Researcher: The target is a MarR family winged helix-turn-helix transcriptional regulator from Clostridioides difficile. Its site is a mostly helical surface with adjoining loops, and the binder is a 65-residue minibinder with four helices.

Target sequence: MNSNSEEKLNDVFLQLMRIYFIRTHFYFDKLGLYHGQPQILFSLKMKDGQSQKELADKRKVKASTTTVMIKRMEKAGLVERKQDEKDQRVSRIFLTDKGLEICNKVEEFNKELERDFF

Starting binder: MLSFEELKKLMEKPLTSEEIDKLFKILAKYSPGGFEKIMKMYKEARKNPDDPKVIERVRELIRKL

Computed backbone of the complex, before any changes:
């Protein structure tokens, strides 16, 4: 009905979304995390030892994207890959001690930001 | 899948309500926590877009960040 009021609302919410997105990205970057990696850390904290396919399916992204991200996380020491005991074609992904520490820091940051902001 | 820079650039231009709804869905998948709360606020605010208190509340939140 009032398109000018809707435009104003959309513009201010878009500003909020942008700043919140940038703030979370800078904190993740400070921890050495790339976009999307915190979700993998959270998933593994909930259920360690998932396959790369399981992680990709839960995030609804292509397996190739997840593979690249897991390789990067492994190089950073956040996760480790092990062959499945029954099917050597399957890689299982586990949190390292460093990965768990980083995951806990991200969880605390998210809780603090949500509490202080909302 | 859009990169950080592509997502940031997308949010630098005006978007329709439909485009904002789609953007929330993307951001919520990759960022836990606050985007779901912002999406709830946005959907409630759309019920009464003329309310100046809503816009001021959002601007207050922006100043906190």
């Amino acid at each position: 009905m009032n398109s000018n009021s809707e435009e104003k609302l959309n513009d201010v919410f878009l500003q909020l979304m942008r700043i919140y997105f940038i703030r979370t990205h800078f904190y993740f970057d400070k921890l050495g995390l790339y976009h999307g990696q915190p979700q993998i850390l959270f998933s593994l904290k909930m259920k360690d030892g998932q396959s790369q396919k399981e992680l990709a399916d839960k995030r609804k992204v292509k397996a190739s994207t997840t593979t690249v991200m897991i390789k990067r996380m492994e190089k950073a020491g956040l996760v480790e890959r092990k062959q499945d005991e029954k099917d050597q074609r399957v890689s299982r992904i586990f949190l390292t001690d460093k990965g768990l520490e980083i995951c806990n820091k991200v969880e605390e940051f998210n809780k603090e930001l949500e509490r202080d902001f909302f | 899948m859009l990169s950080f820079e592509e997502l940031k650039k997308l949010m630098e231009k005006p978007l329709t309500s439909e485009e904002i709804d789609k953007l929330f869905k993307i951001l919520a998948k990759y960022s836990p926590g606050g985007f779901e709360k912002i999406m709830k606020m946005y959907k409630e605010a759309r019920k009464n877009p003329d309310d100046p208190k809503v816009i001021e509340r959002v601007r207050e939140l922006i100043r906190k960040l």

How do they fit together?

Modeller: Structures and effects here are computed, not measured, with each effect reflecting how a prediction model rates the interface. The binder wraps around a long target helix, covering its hydrophobic F13, L14, L16, M17, Y20 and F21. Each variant is built on and compared with the baseline, the best design so far.

Researcher: What does Y30D do, in the binder's second helix?

Modeller: Predicted affinity increases greatly, and this variant becomes the baseline. The tyrosine rests against the target loop at H35 and G36. The aspartate hydrogen bonds to target H35 and the backbone of G36 and Q39, and touches P38, while its own backbone bonds to target N110. Binder G34 loses a backbone hydrogen bond to target E114. A target helix begins just after G36, and the free backbone amides at a helix start suit a short, negatively charged side chain, which probably explains the gain.

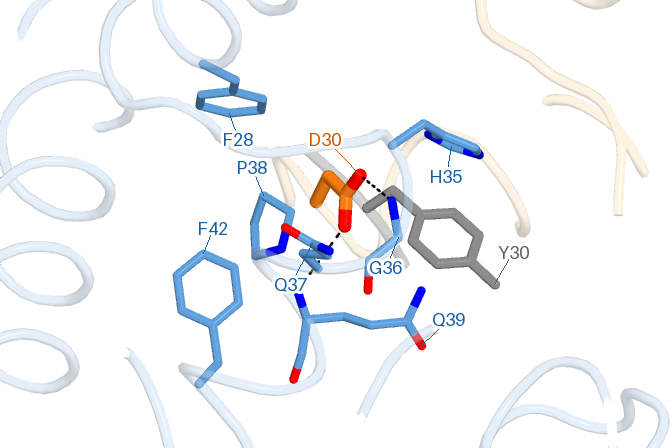
Y30D beside target H35, G36, P38 and Q39, with the old binder laid onto the new pose, the old side chain gray, the new one orange and target residues blue. Throughout, dashed lines are the polar contacts of just the one model drawn; only those that persist from model to model count as bonds in the text.

Researcher: What about M11Q/D30N?

Modeller: Computed binding goes down sharply, so the baseline stands. In the first helix, binder M11 covers target L14, M17, R18 and F21, whereas glutamine reaches only R18, with a hydrogen bond. Asparagine at 30 resembles aspartate without the charge, yet merely grazes target G36 and Q39. Both lost hydrophobic cover and lost hydrogen bonds could contribute.

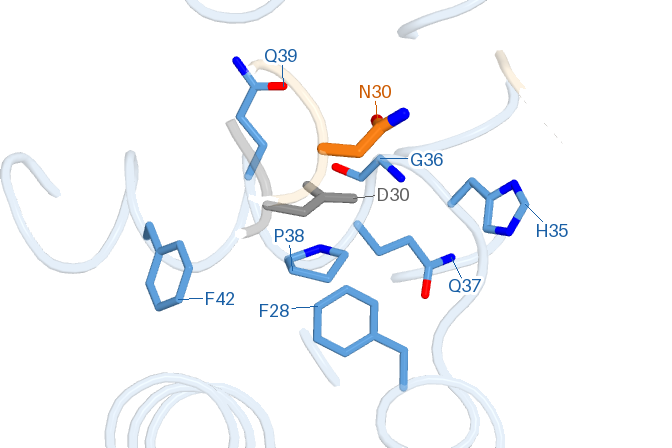
D30N beside target H35, G36, P38 and Q39.

Researcher: And L23M, in the second helix?

Modeller: Predicted affinity is essentially unchanged, and leucine stays. It touches target M17, while methionine also reaches R18 and F21. Meanwhile, binder F4 loses target F21 and I22, so the gains and losses may cancel.

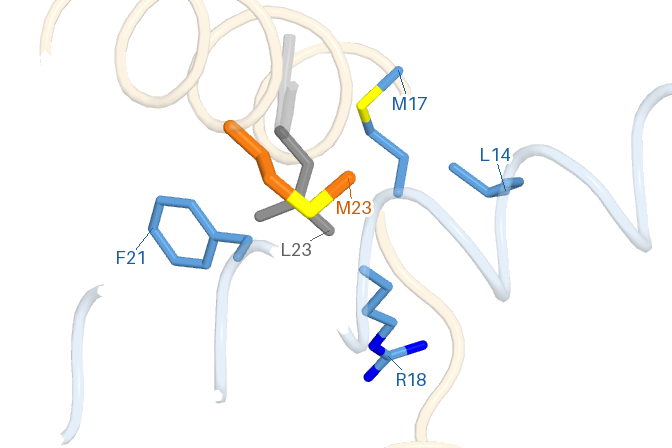
L23M near target M17, R18 and F21, with the old binder laid onto the new pose.

Researcher: How does F4Y fare in the first helix?

Modeller: Computed binding holds about level, and the substitution is not kept. Either ring lies against target F21 and H25, although target I22 loses contact with both this position and binder K8. The added hydroxyl finds no hydrogen bond on the target.

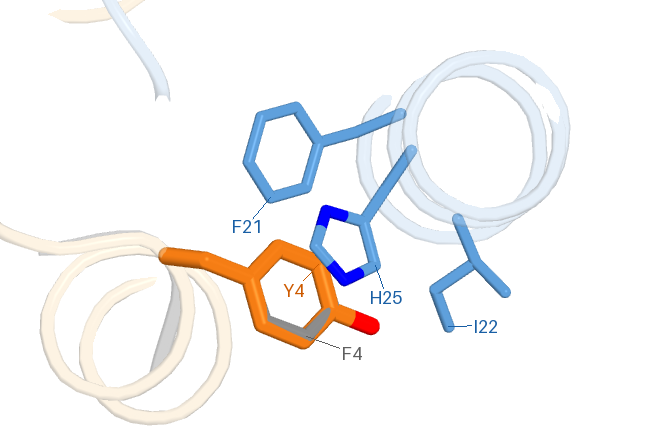
F4Y beside target F21, I22 and H25.

Researcher: What happens with I55V/R59Q, in the fourth helix?

Modeller: The variant is predicted to bind about as tightly as the baseline, which stays. Binder I55 touches target K8, while valine touches target V12. Glutamine at 59 removes a positive charge near target K8 and only brushes V12. Relieving that apparent repulsion brings no net benefit in this pair.

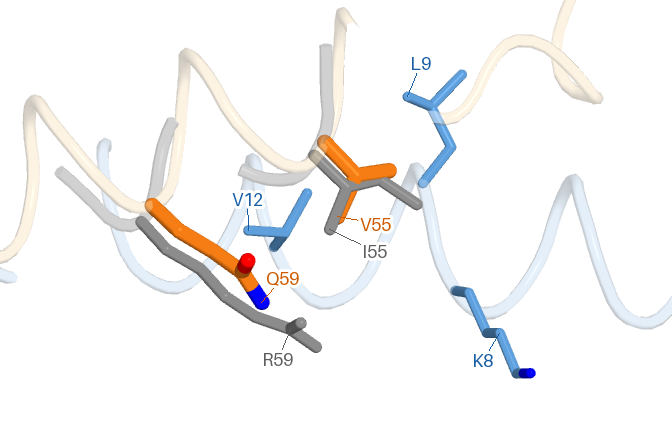
I55V/R59Q near target K8, L9 and V12.

Researcher: And D30K/G33K?

Modeller: Predicted affinity decreases steeply, and neither substitution is kept. In the baseline, binder D30 bonds around the start of a target helix, and G33, in the following binder loop, skims target E114. The variant cannot be placed reliably, so its contacts are unknown. A long, positive side chain plausibly conflicts with the aspartate's site, but replacing a flexible loop glycine could also hurt.

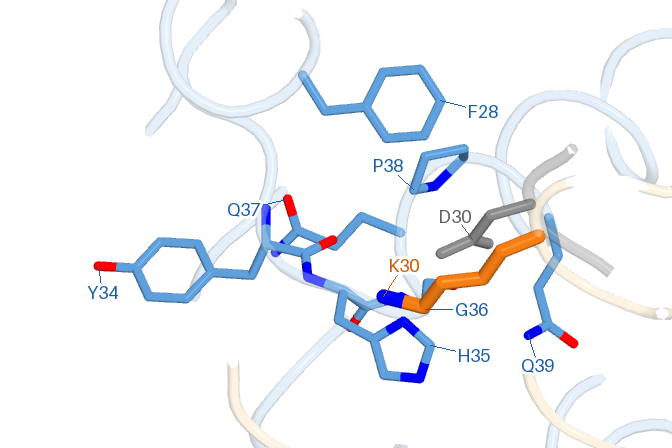
D30K near target H35, G36 and Q39, with the variant laid onto the earlier design's pose.

Researcher: What does P49Q do, in the loop before the fourth helix?

Modeller: There is little change in computed binding, so proline remains. It touches target S5, whereas glutamine has no lasting partner. Elsewhere, binder S31 gains a hydrogen bond to target N110, and binder Y42 meets target L9. The proline's contact seems dispensable.

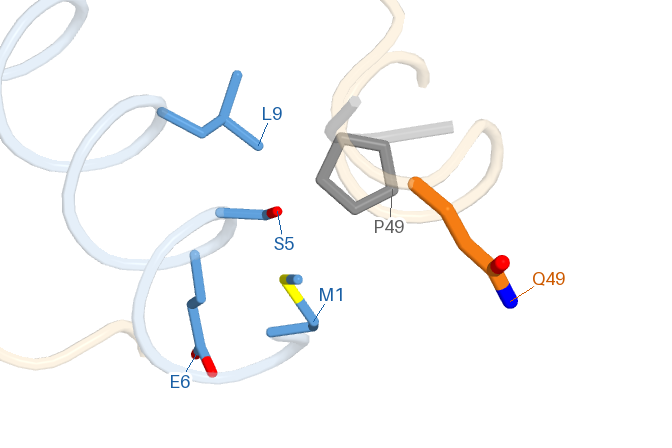
P49Q near target S5, E6 and L9.

Researcher: How about E12Y/S31L?

Modeller: This variant is predicted to bind far more weakly and is set aside. Tyrosine in the first helix still touches target R18 but gives up the glutamate's salt bridge. In the binder's loop, leucine presses against target T24 and F28, which serine hardly reaches, and neighbouring binder D30 loses its bond to the backbone of target Q39. The extra bulk may disturb the aspartate, though that cannot be separated from the change at 12.

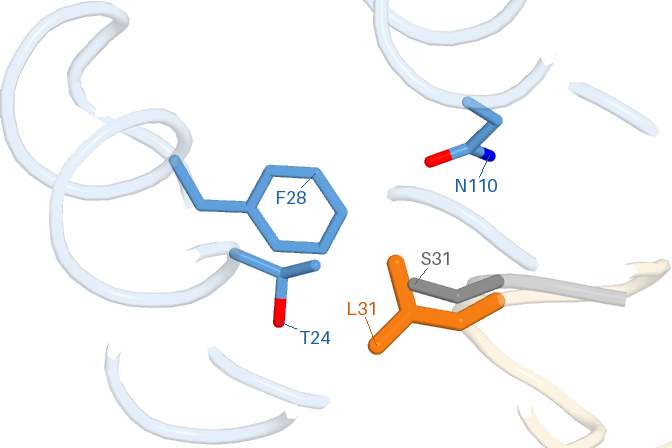
S31L beside target T24, F28 and N110.

Researcher: What if F4Y comes with a loop substitution, as F4Y/D50K?

Modeller: Predicted affinity stays about the same, and so the baseline is retained. Tyrosine again keeps target F21 and H25. Lysine at 50 loses the aspartate's hydrogen bond to target S5 and only grazes N2 and S5. As with P49Q, this binder loop appears tolerant.

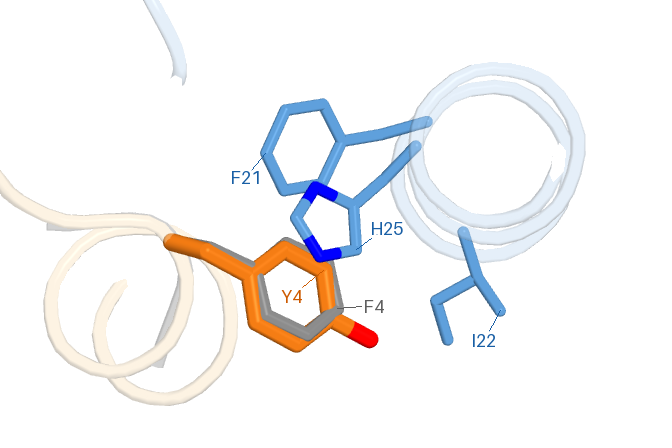
F4Y, from F4Y/D50K, beside target F21, I22 and H25.

Researcher: What comes of L27A/V58F?

Modeller: Computed binding goes down a long way, and both are discarded. Alanine in the second helix still touches target F21, but offers less hydrophobic surface. In the fourth helix, phenylalanine keeps target V12 and F13 while trading L16 for L9. Binder L23 also loses target M17, and binder M41 loses target F13. Shrinking one side chain and enlarging another may spoil the fit around the long helix, with the share of each unknown.

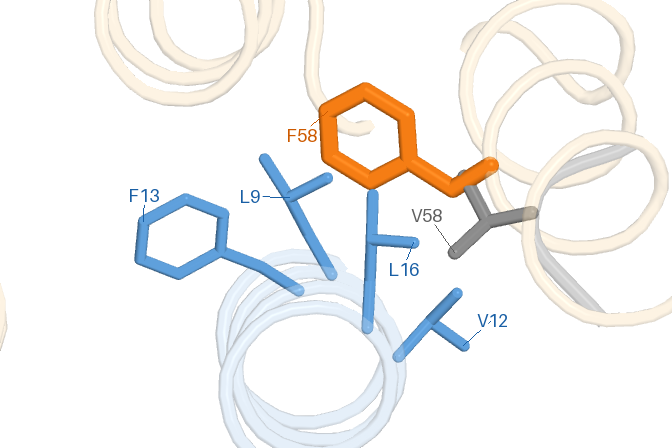
V58F among target L9, V12, F13 and L16.

Researcher: And K8E/D30S?

Modeller: Predicted affinity decreases greatly, leaving the baseline in place. Binder position 8, in the first helix, exchanges contact with target I22 for a salt bridge to R18. Serine at 30 touches target H35 but makes none of the aspartate's hydrogen bonds. These repeated losses on replacing D30 suggest that its carboxylate matters, although each comes with a second substitution.

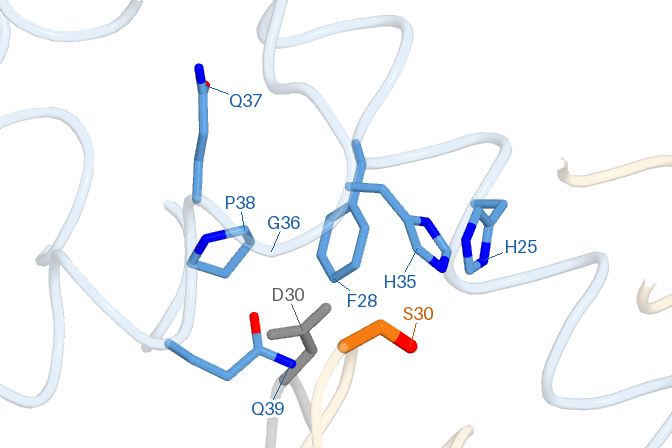
D30S near target H35, G36, P38 and Q39.

Researcher: What does L61E do, in the fourth helix?

Modeller: The variant is predicted to bind much more weakly, so leucine stays. It lies against target L16, whereas glutamate meets F117 instead. Placing a charge among these hydrophobic residues probably costs favourable contact with water. The effect also spreads, with binder D30 losing its close fit against target G36 and P38.

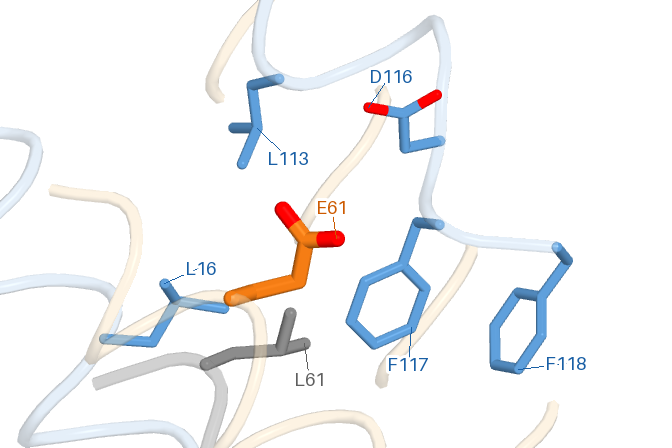
L61E near target L16, F117 and F118.

Researcher: And L15E, in the loop after the first helix?

Modeller: Computed binding goes down, and the substitution is dropped. Leucine covers target L14 and makes a backbone hydrogen bond to target N10. Glutamate scarcely reaches N10. Binder M11 also loses target L14, and although binder P14 picks it up, that seems an incomplete replacement for the hydrophobic cover.

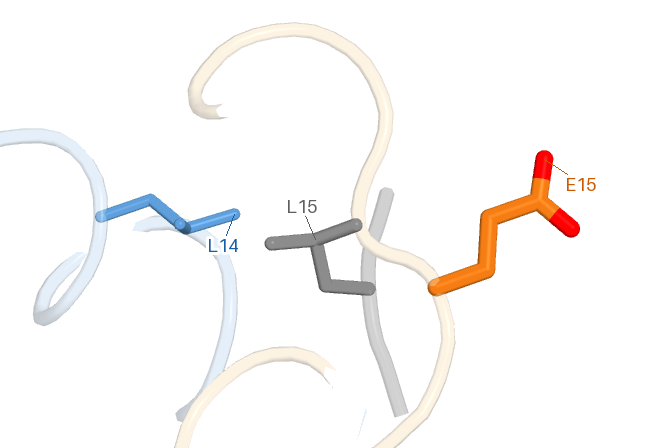
L15E beside target L14.

Researcher: How does L10R/I38M fare?

Modeller: Predicted affinity increases, and both join Y30D in the baseline. Position 10, in the binder's first helix, has no persistent target contact as leucine or arginine. In the third helix, methionine keeps the isoleucine's contacts with target L16, Y20 and F118 but loses F13. Its flexibility might ease the fit, or arginine might suit an exposed position. The contacts do not explain the gain, and neither substitution can take the credit alone.

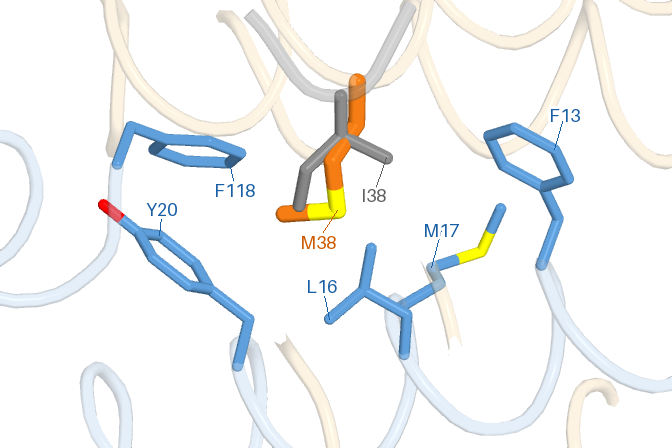
I38M among target F13, L16, Y20 and F118.

Researcher: What about E12N on that baseline?

Modeller: Computed binding hardly moves, and glutamate stays. In this baseline it only brushes target R18, while asparagine forms a hydrogen bond there. Such a bond may add little when water competes for the same groups.

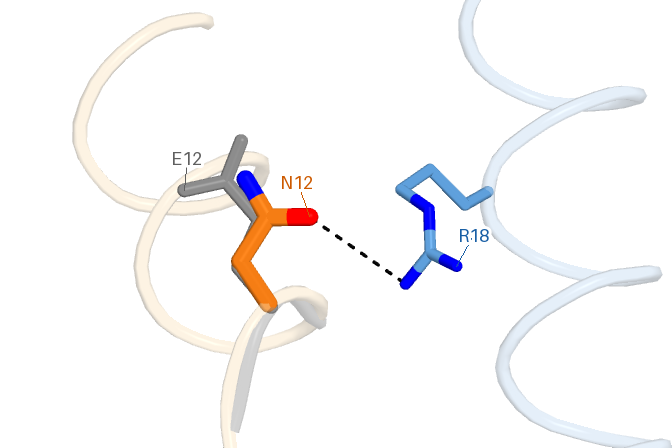
E12N beside target R18.

Researcher: And K29E/M41I?

Modeller: The pair is predicted to bind more weakly and is not adopted. In the second helix, glutamate keeps the lysine's contact with target Q39 and replaces a hydrogen bond to the backbone of target R59 with a salt bridge to that residue. In the third, isoleucine retains target F118 but loses F13. Binder F4 also loses target F21 and H25. Lost aromatic contacts may outweigh the salt bridge, but either substitution could be responsible.

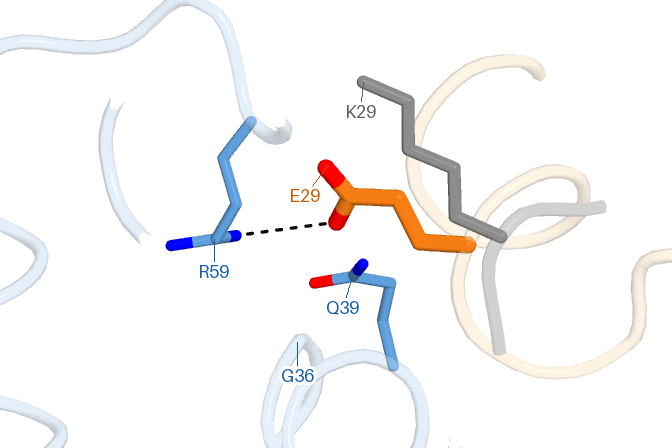
K29E near target G36, Q39 and R59.

Researcher: What does K25R/R59A do?

Modeller: Predicted affinity is much the same, so the baseline holds. Binder position 25, in the second helix, has no stable target partner with either side chain, and position 59 just skims target V12 before and after. Both seem peripheral.

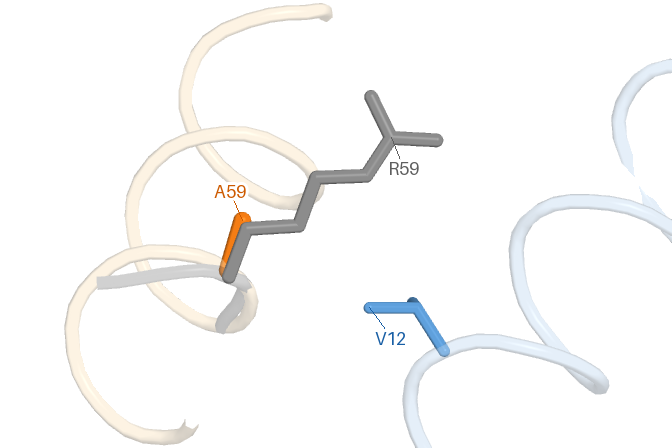
R59A near target V12.

Researcher: Which design is best overall?

Modeller: The one carrying L10R/Y30D/I38M, which is predicted to bind far more tightly than the starting binder.

Final binder: MLSFEELKKRMEKPLTSEEIDKLFKILAKDSPGGFEKMMKMYKEARKNPDDPKVIERVRELIRKL

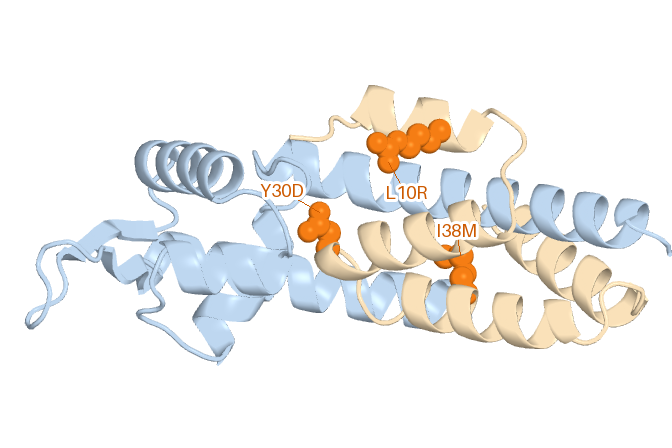
The whole final complex, with the target pale blue, the binder pale orange and the side chains changed by L10R/Y30D/I38M as orange spheres.

Researcher: What does this target want from a binder?

Modeller: The predictions favor a hydrophobic wrap with a precise polar anchor. The clearest preference is aspartate at binder position 30, bonding to target H35 and the backbone of G36 and Q39. Leucine is favored over glutamate at binder positions 15 and 61, against target L14 and L16. Binder M11, L27, F35, M38, M41 and V58 supply much of the remaining wrap, though the support for them comes from contacts or paired substitutions, and M38 is favored only as tested, together with R10.

The predictions tolerate tyrosine at binder position 4, methionine at 23 and several changes at the edge, including 49, 50 and 59. They argue against putting negative charge on the hydrophobic face and, less directly, against replacing D30, crowding it at 31 or resizing the side chains around the long helix. A new salt bridge does not rescue predicted affinity in variants that give up the anchor or part of the wrap.